# Substitutions in a minibinder against a ZBTB4-like protein

Target, a zinc finger and BTB domain-containing protein 4-like sequence from Neognathae, possibly a single domain: MAPVVEVSDAGHCRSLLVELNEQRLRGQFCDVTIIAEDTKFRAHKNVLAASSPFFKQALAEEPTCPTPAQVLELPGVQAGVFSDVLNFIYNSRLAVPSQAAARELGAVGRRLGISCLQGLEVGTPKEMNGSWTPPRDGGSPLTRRPG

Starting binder, 66 residues: QAAADAADAERARKYQIEQITRSINSLEEELKELDAAGDDSDENKREKAFIRAYYDNFMKQLKLLQ

This is the structural model for those sequences.
Amino acid sequence: MAPVVEVSDAGHCRSLLVELNEQRLRGQFCDVTIIAEDTKFRAHKNVLAASSPFFKQALAEEPTCPTPAQVLELPGVQAGVFSDVLNFIYNSRLAVPSQAAARELGAVGRRLGISCLQGLEVGTPKEMNGSWTPPRDGGSPLTRRPG
Amino acid sequence: QAAADAADAERARKYQIEQITRSINSLEEELKELDAAGDDSDENKREKAFIRAYYDNFMKQLKLLQ
């Protein structure tokens, strides 16, 4: 029997996210509104749920009601911080502007269960006093500088 | 209610533009640093290409919001 021809695309995941982010920014196919402070952010439930166990659980609580505009409030999350979180979810990349922002993003990442963000300002249970230093990429000949 | 919804969308757009602009600026600095290093290695070329792809995507996002 002849072998099956295998097809693969190394860029598929990034291309998909680029398209999903364009749809988000245009407001297309958005089925959830997240409220942080006084700001409403439109997004896709399945993208959020795939990125975050918190959203997976929180957005599944109305499985039998086909509502086009589910709303979920995130108390205690600053609008700018959540906008950064969304940008990371949809772009896989985020420029962190300060130590305070890294701390806030880390706290939100832990609350939402977003793996990459959980490590920002990871101080252990007893590390409450460390200064933030950007992570170094030790696996490459090029070491990225902070900022 | 329609007016309130429009104001909400405008606030979200402002935050998104600020973030995207920050990302663009950060990527521009990374490219400048790699260019200034003068490193012609394959690794440096791949890194610059990777950063430029992100830069182009963020520029596209910015155009969508403006």

Two binder helices formed the starting interface. Helix 1 ran from the target's strand residues Thr39 to Phe41, past helical Ser83 and Asp84, to the loop bearing Arg93. Helix 2 lay against the target helix carrying Val18, Glu22 and Leu25.

Every structure and binding outcome here was computed, and none was measured. Each mutant was made from, and compared with, the best design so far, called the working design.

## p.Gln19Arg + p.Ser23Tyr + p.Glu30Ile + p.Tyr54Asn

Predicted binding was greatly reduced. Arg19 formed a salt bridge with target Asp84, and Tyr23 packed against target Leu94 and Ala95, but the pose shifted and binder Arg22 lost its hold on Asp84 and Ala95. Ile30 gave up the salt bridge to target Arg93, which Asn54 only grazed. The two binder arginines may have competed for Asp84, though no substitution was isolated.

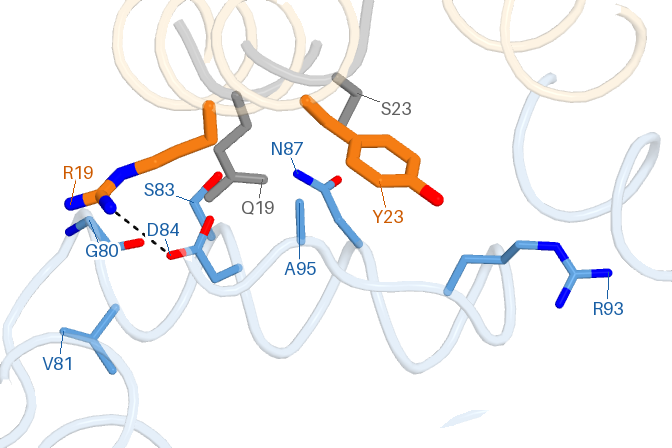
p.Gln19Arg and p.Ser23Tyr near target Asp84 and Ala95, with old side chains gray, new ones orange and target residues blue. Only one of the repeated predictions is pictured each time, with dashes for its possible hydrogen bonds; the description keeps to bonds found in a majority of the models.

## p.Gln19Ile

Predicted binding was essentially unchanged. Isoleucine lost the glutamine's hydrogen bond to target Asp84 but packed on Ser83, Asp84 and Asn87, while binder Tyr15 also reached Ser83. The extra packing may have offset the missing bond.

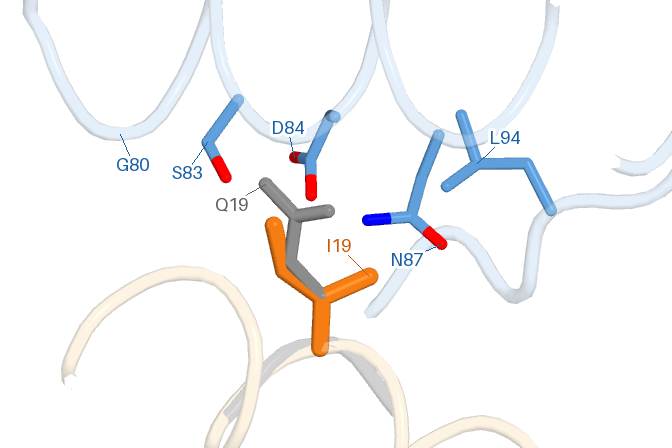
p.Gln19Ile beside target Ser83, Asp84 and Asn87.

## p.Asp8Glu

This mutant was expected to bind about as well as the working design. The longer acid on helix 1 kept both the packing and the salt bridge with target Lys40.

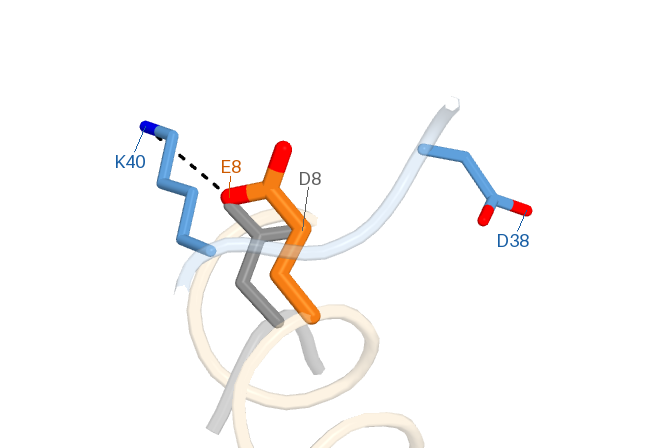
p.Asp8Glu with target Asp38 and Lys40.

## p.Tyr15Gln + p.Ser23Trp + p.Leu27Gln + p.Glu43Ile

The combination was predicted to diminish binding sharply, and the binder could not be placed reliably. Tyr15 had rested on target Thr39, Ala79 and Gly80, and Leu27 on target Arg93, whereas binder Ser23 and Glu43 had made little or no contact. Losing the aromatic ring or the leucine could have mattered, but the cause remained unresolved.

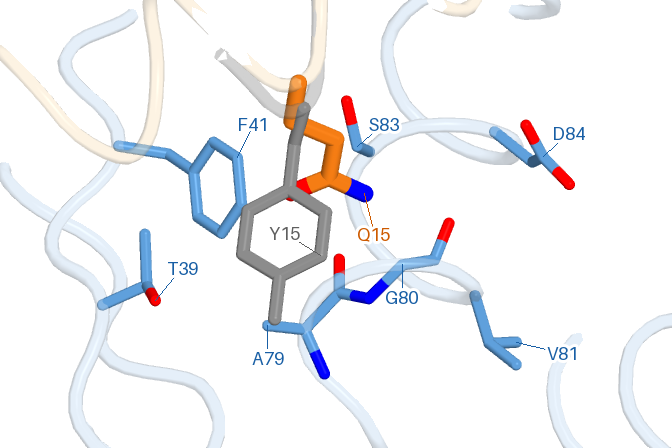
p.Tyr15Gln, overlaid on the earlier pose, near target Thr39, Ala79 and Gly80.

## p.Asp8Ser

Predicted binding was improved, and this mutant became the working design. Serine traded the salt bridge with target Lys40 for a hydrogen bond to that residue's backbone. Binder Asp5 took over the salt bridge, and binder Arg11 gained a hydrogen bond to target Thr39. A small hydroxyl side chain apparently suited the strand's exposed backbone while leaving the lysine to a neighbouring acid.

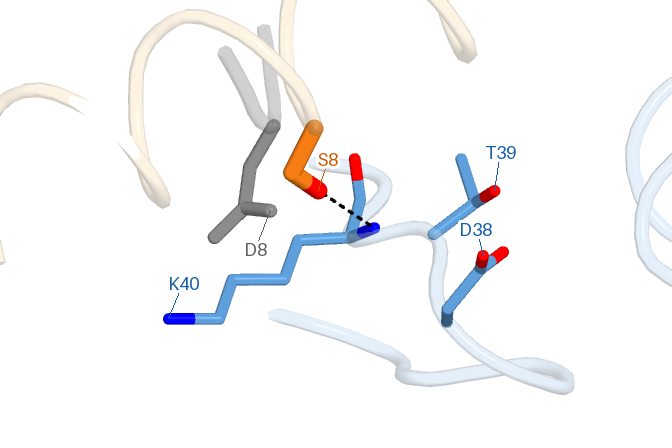
p.Asp8Ser beside target Asp38, Thr39 and Lys40.

## p.Ser8Asp + p.Arg11Tyr + p.Ala12Lys + p.Glu30Asp

This was expected to be a much weaker binder, with no dependable pose. It replaced Ser8, Arg11 and Ala12, which together had engaged the target from Asp38 to Phe41, and shortened the acid paired with target Arg93. Disrupting the strand contacts was a plausible cause.

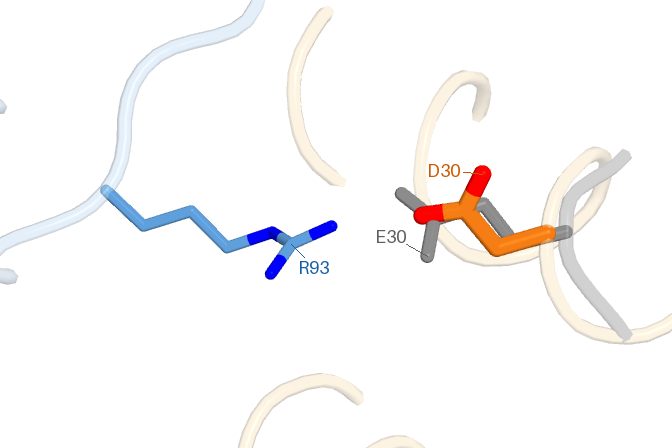
p.Glu30Asp, overlaid on the earlier pose, with target Arg93.

## p.Arg11Glu + p.Gln16Ala + p.Glu30Asp + p.Leu64Met

Predicted binding fell steeply. Glu11 merely packed on target Thr39, without the arginine's hydrogen bonds or its salt bridge to target Asp38. Ala16, like the glutamine, made only faint contact, Asp30 still paired with target Arg93, and Met64 extended its packing from target Glu22 to Leu25 and Arg26. Placing an acid near Asp38 was therefore the leading suspect.

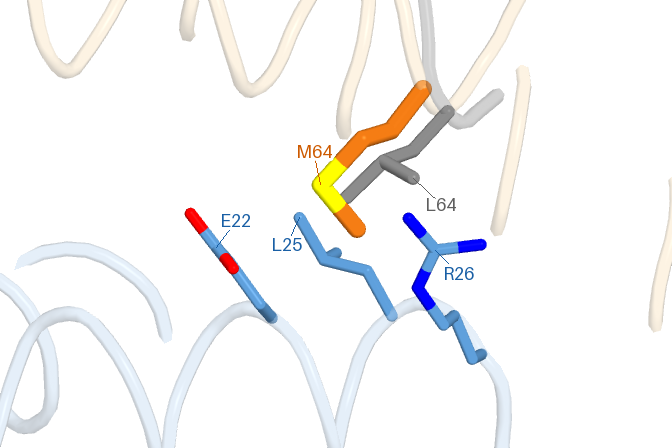
p.Leu64Met against target Glu22, Leu25 and Arg26.

## p.Tyr54Ser

The substitution left predicted binding about the same. The tyrosine on helix 2 had packed on target Arg14 and Arg93. Serine instead hydrogen-bonded to Arg14, while binder Phe58 picked up Arg93 and binder Leu64 reached target Arg26, perhaps compensating for the ring.

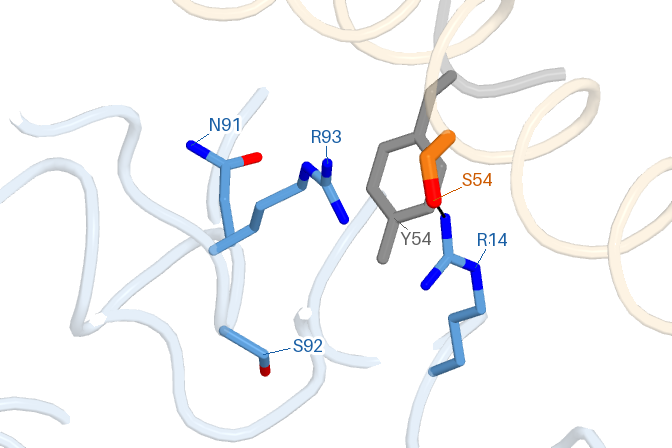
p.Tyr54Ser with target Arg14 and Arg93.

## p.Phe50Tyr

Predicted binding was effectively unchanged. The phenylalanine on helix 2 had no consistent target contact, and tyrosine only brushed target Arg14, so the added hydroxyl seemed to have little to do.

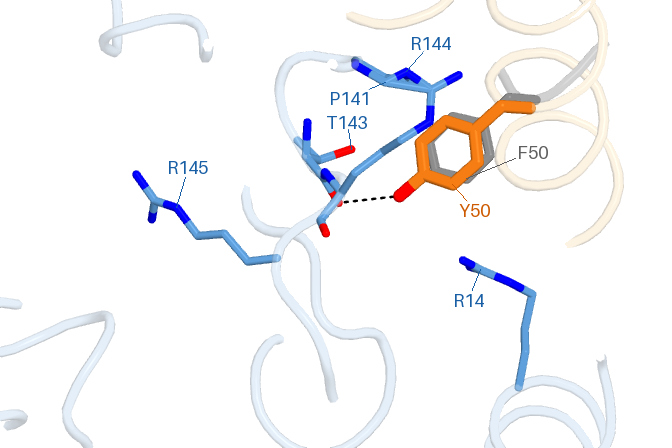
p.Phe50Tyr near target Arg14, Pro141 and Arg145.

## p.Asp5Ile + p.Glu30Phe + p.Glu47Phe + p.Leu65Gln

These substitutions were predicted to diminish binding severely and gave no trustworthy placement. Nonpolar residues replaced the acids paired with target Lys40 and Arg93, and a polar one replaced the leucine on target Leu25. Binder Glu47 had lacked a stable partner. Several chemical mismatches may have added up.

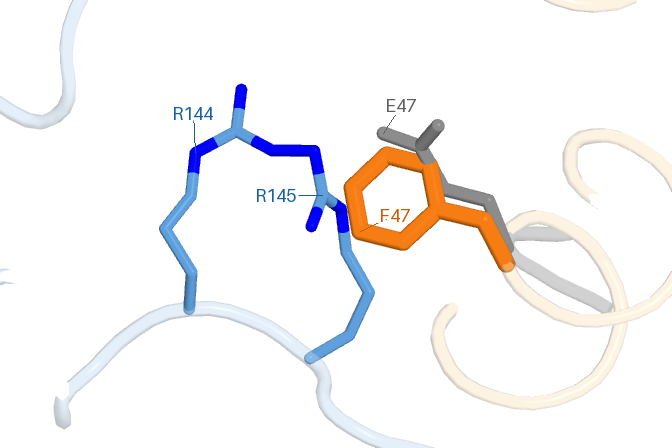
p.Glu47Phe, overlaid on the earlier pose, near target Arg144 and Arg145.

## p.Arg11Tyr + p.Glu30Asp + p.Tyr54Trp + p.Phe58Tyr

The mutant was expected to be a weaker binder. Tyr11 and Asp30 only skimmed target Thr39 and Arg93 respectively, losing their predecessors' polar contacts. Trp54 added packing on target Asn91, while Tyr58 moved from Asn91 to Arg93. Binder Leu27 and Asn57 also lost packing. The larger aromatics apparently could not make up for these losses.

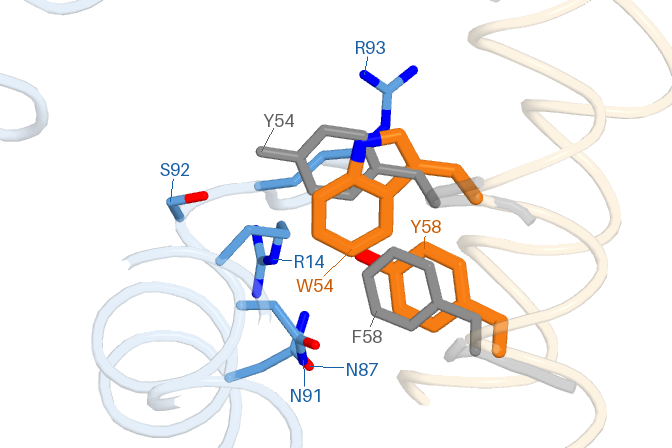
p.Tyr54Trp and p.Phe58Tyr among target Arg14, Asn91 and Arg93.

## p.Glu30Leu + p.Glu47Ala + p.Tyr54Trp + p.Leu64Glu

Predicted binding was heavily reduced, and the pose was too uncertain to read contacts from. Leu30 could not keep the salt bridge to target Arg93, and Glu64 put an acid where leucine had packed on target Glu22. Either could have contributed, and the effects of Ala47 and Trp54 could not be separated.

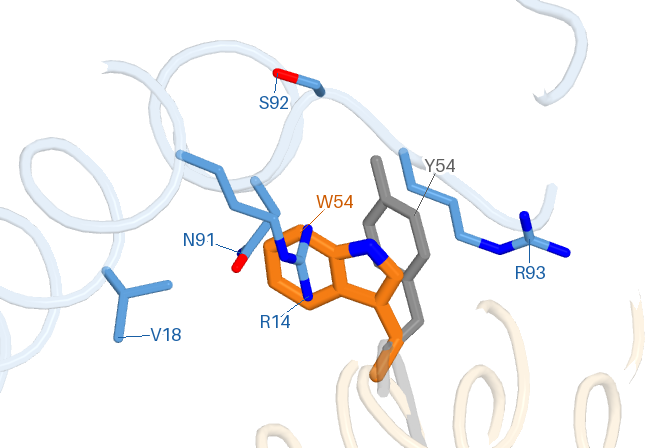
p.Tyr54Trp, overlaid on the earlier pose, near target Arg14, Asn91 and Arg93.

## p.Phe50Gln

This change made no appreciable difference to predicted binding. Glutamine made only glancing contact with target Pro141, and binder Leu64 gained packing on target Arg26. Tolerance of both tyrosine and glutamine suggested that position 50 was peripheral in this design.

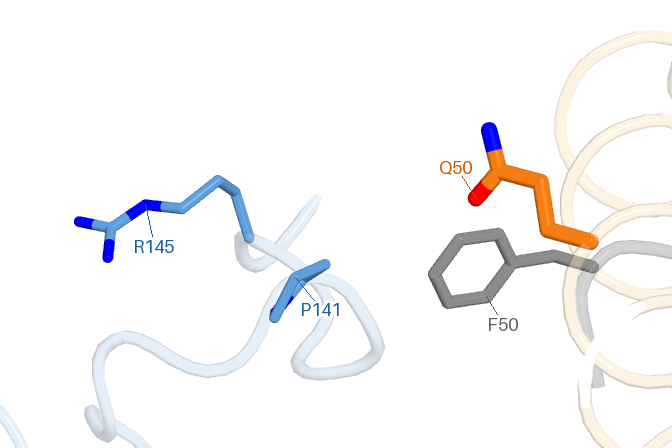
p.Phe50Gln near target Pro141 and Arg145.

## p.Arg11Val

Predicted binding was reduced. Valine packed on target Thr39 but offered neither the salt bridge to Asp38 nor the hydrogen bonds to Thr39 and the Asp38 backbone. This isolated substitution supported the value of a long, positive hydrogen-bond donor here, consistent with the mutants carrying Tyr11 or Glu11.

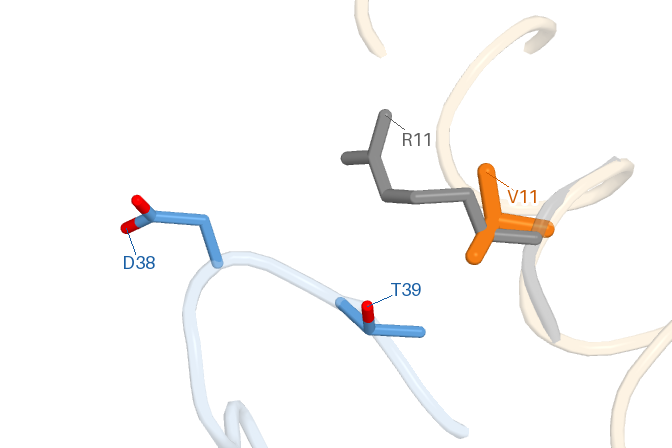
p.Arg11Val beside target Asp38 and Thr39.

## p.Ala12Ile + p.Gln16Asp + p.Gln19Asn + p.Ala53Trp

The set was predicted to boost binding and became the working design, retaining Ser8. Ile12 packed on target Thr39 as well as Phe41. Asp16, replacing a loosely touching glutamine, formed a salt bridge with target Arg24, hydrogen-bonded to Asn87 and packed on Leu25. Asn19 hydrogen-bonded to target Asp84 and stayed against Asn87. Trp53 covered target Arg14, Ser15 and Val18, a surface alanine had hardly reached.

Some packing by binder Tyr15, Arg22 and Leu27 was lost, while Leu64 gained target Arg26. Fuller surface coverage and the new charge pair probably outweighed the losses, but no substitution could be credited alone.

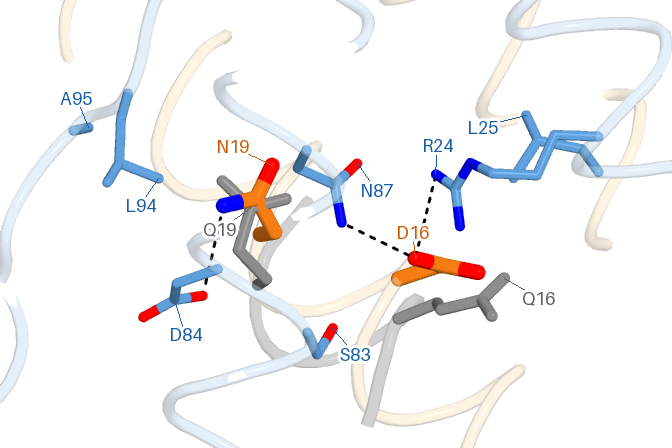
p.Gln19Asn and p.Gln16Asp among target Arg24, Leu25, Asp84 and Asn87.

## p.Phe58Leu

The result was expected to be a weaker binder. Phenylalanine on helix 2 had packed against target Asn91, which leucine scarcely reached. Binder Tyr54 gained a hydrogen bond to the Asn91 backbone but lost its packing on target Arg14. The flat ring seemed to fit this spot better, and Phe58 was kept.

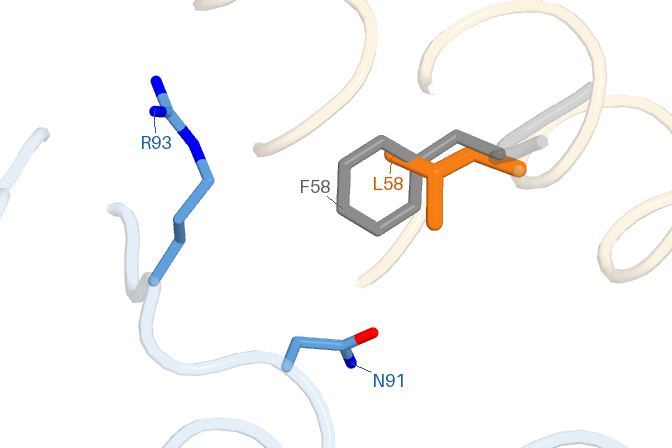
p.Phe58Leu with target Asn91 and Arg93.

## The resulting design and the target's preferences

The best design carried p.Asp8Ser + p.Ala12Ile + p.Gln16Asp + p.Gln19Asn + p.Ala53Trp. Its predicted binding was greatly improved over the start, with a confidently modelled interface.

Final sequence: QAAADAASAERIRKYDIENITRSINSLEEELKELDAAGDDSDENKREKAFIRWYYDNFMKQLKLLQ

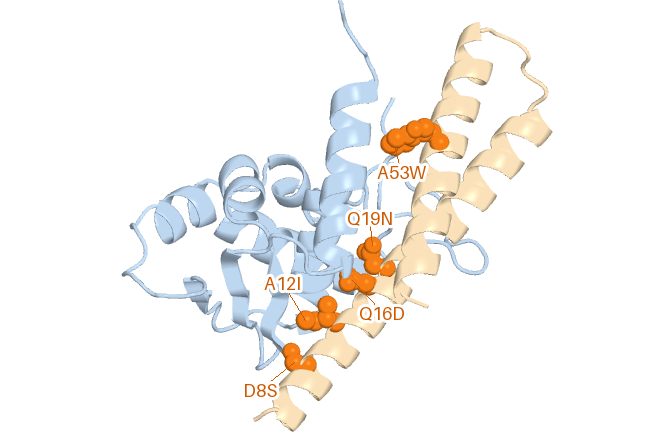
The whole final complex, with the target pale blue, the binder pale orange and side chains differing from the start as orange spheres.

Single substitutions gave the clearest guidance. The predictions favored serine over an acid at binder position 8 by the target's Lys40 backbone, arginine at 11 by target Asp38 and Thr39, and phenylalanine at 58 against target Asn91. As a group, they also favored larger hydrophobic residues at 12 and 53, an acid at 16 facing target Arg24, and asparagine at 19 by target Asp84.

The remaining modelled interface paired binder Asp5, Arg22, Glu30, Glu33 and Lys60 with target Lys40, Asp84, Arg93, Arg136 and Glu22, respectively. Binder Tyr15 covered target Ala79 and Gly80, while binder Gln61, Leu64 and Leu65 lay along the target helix from Asn21 to Arg26. Positions 19, 50 and 54 tolerated certain single substitutions in earlier backgrounds.

The predictions argued against removing Arg11 or shrinking Phe58 to leucine and, less directly, against setting binder acids beside target Asp38 or Glu22. Every mutant that replaced Glu30 was also expected to be weaker, though that position was never changed alone.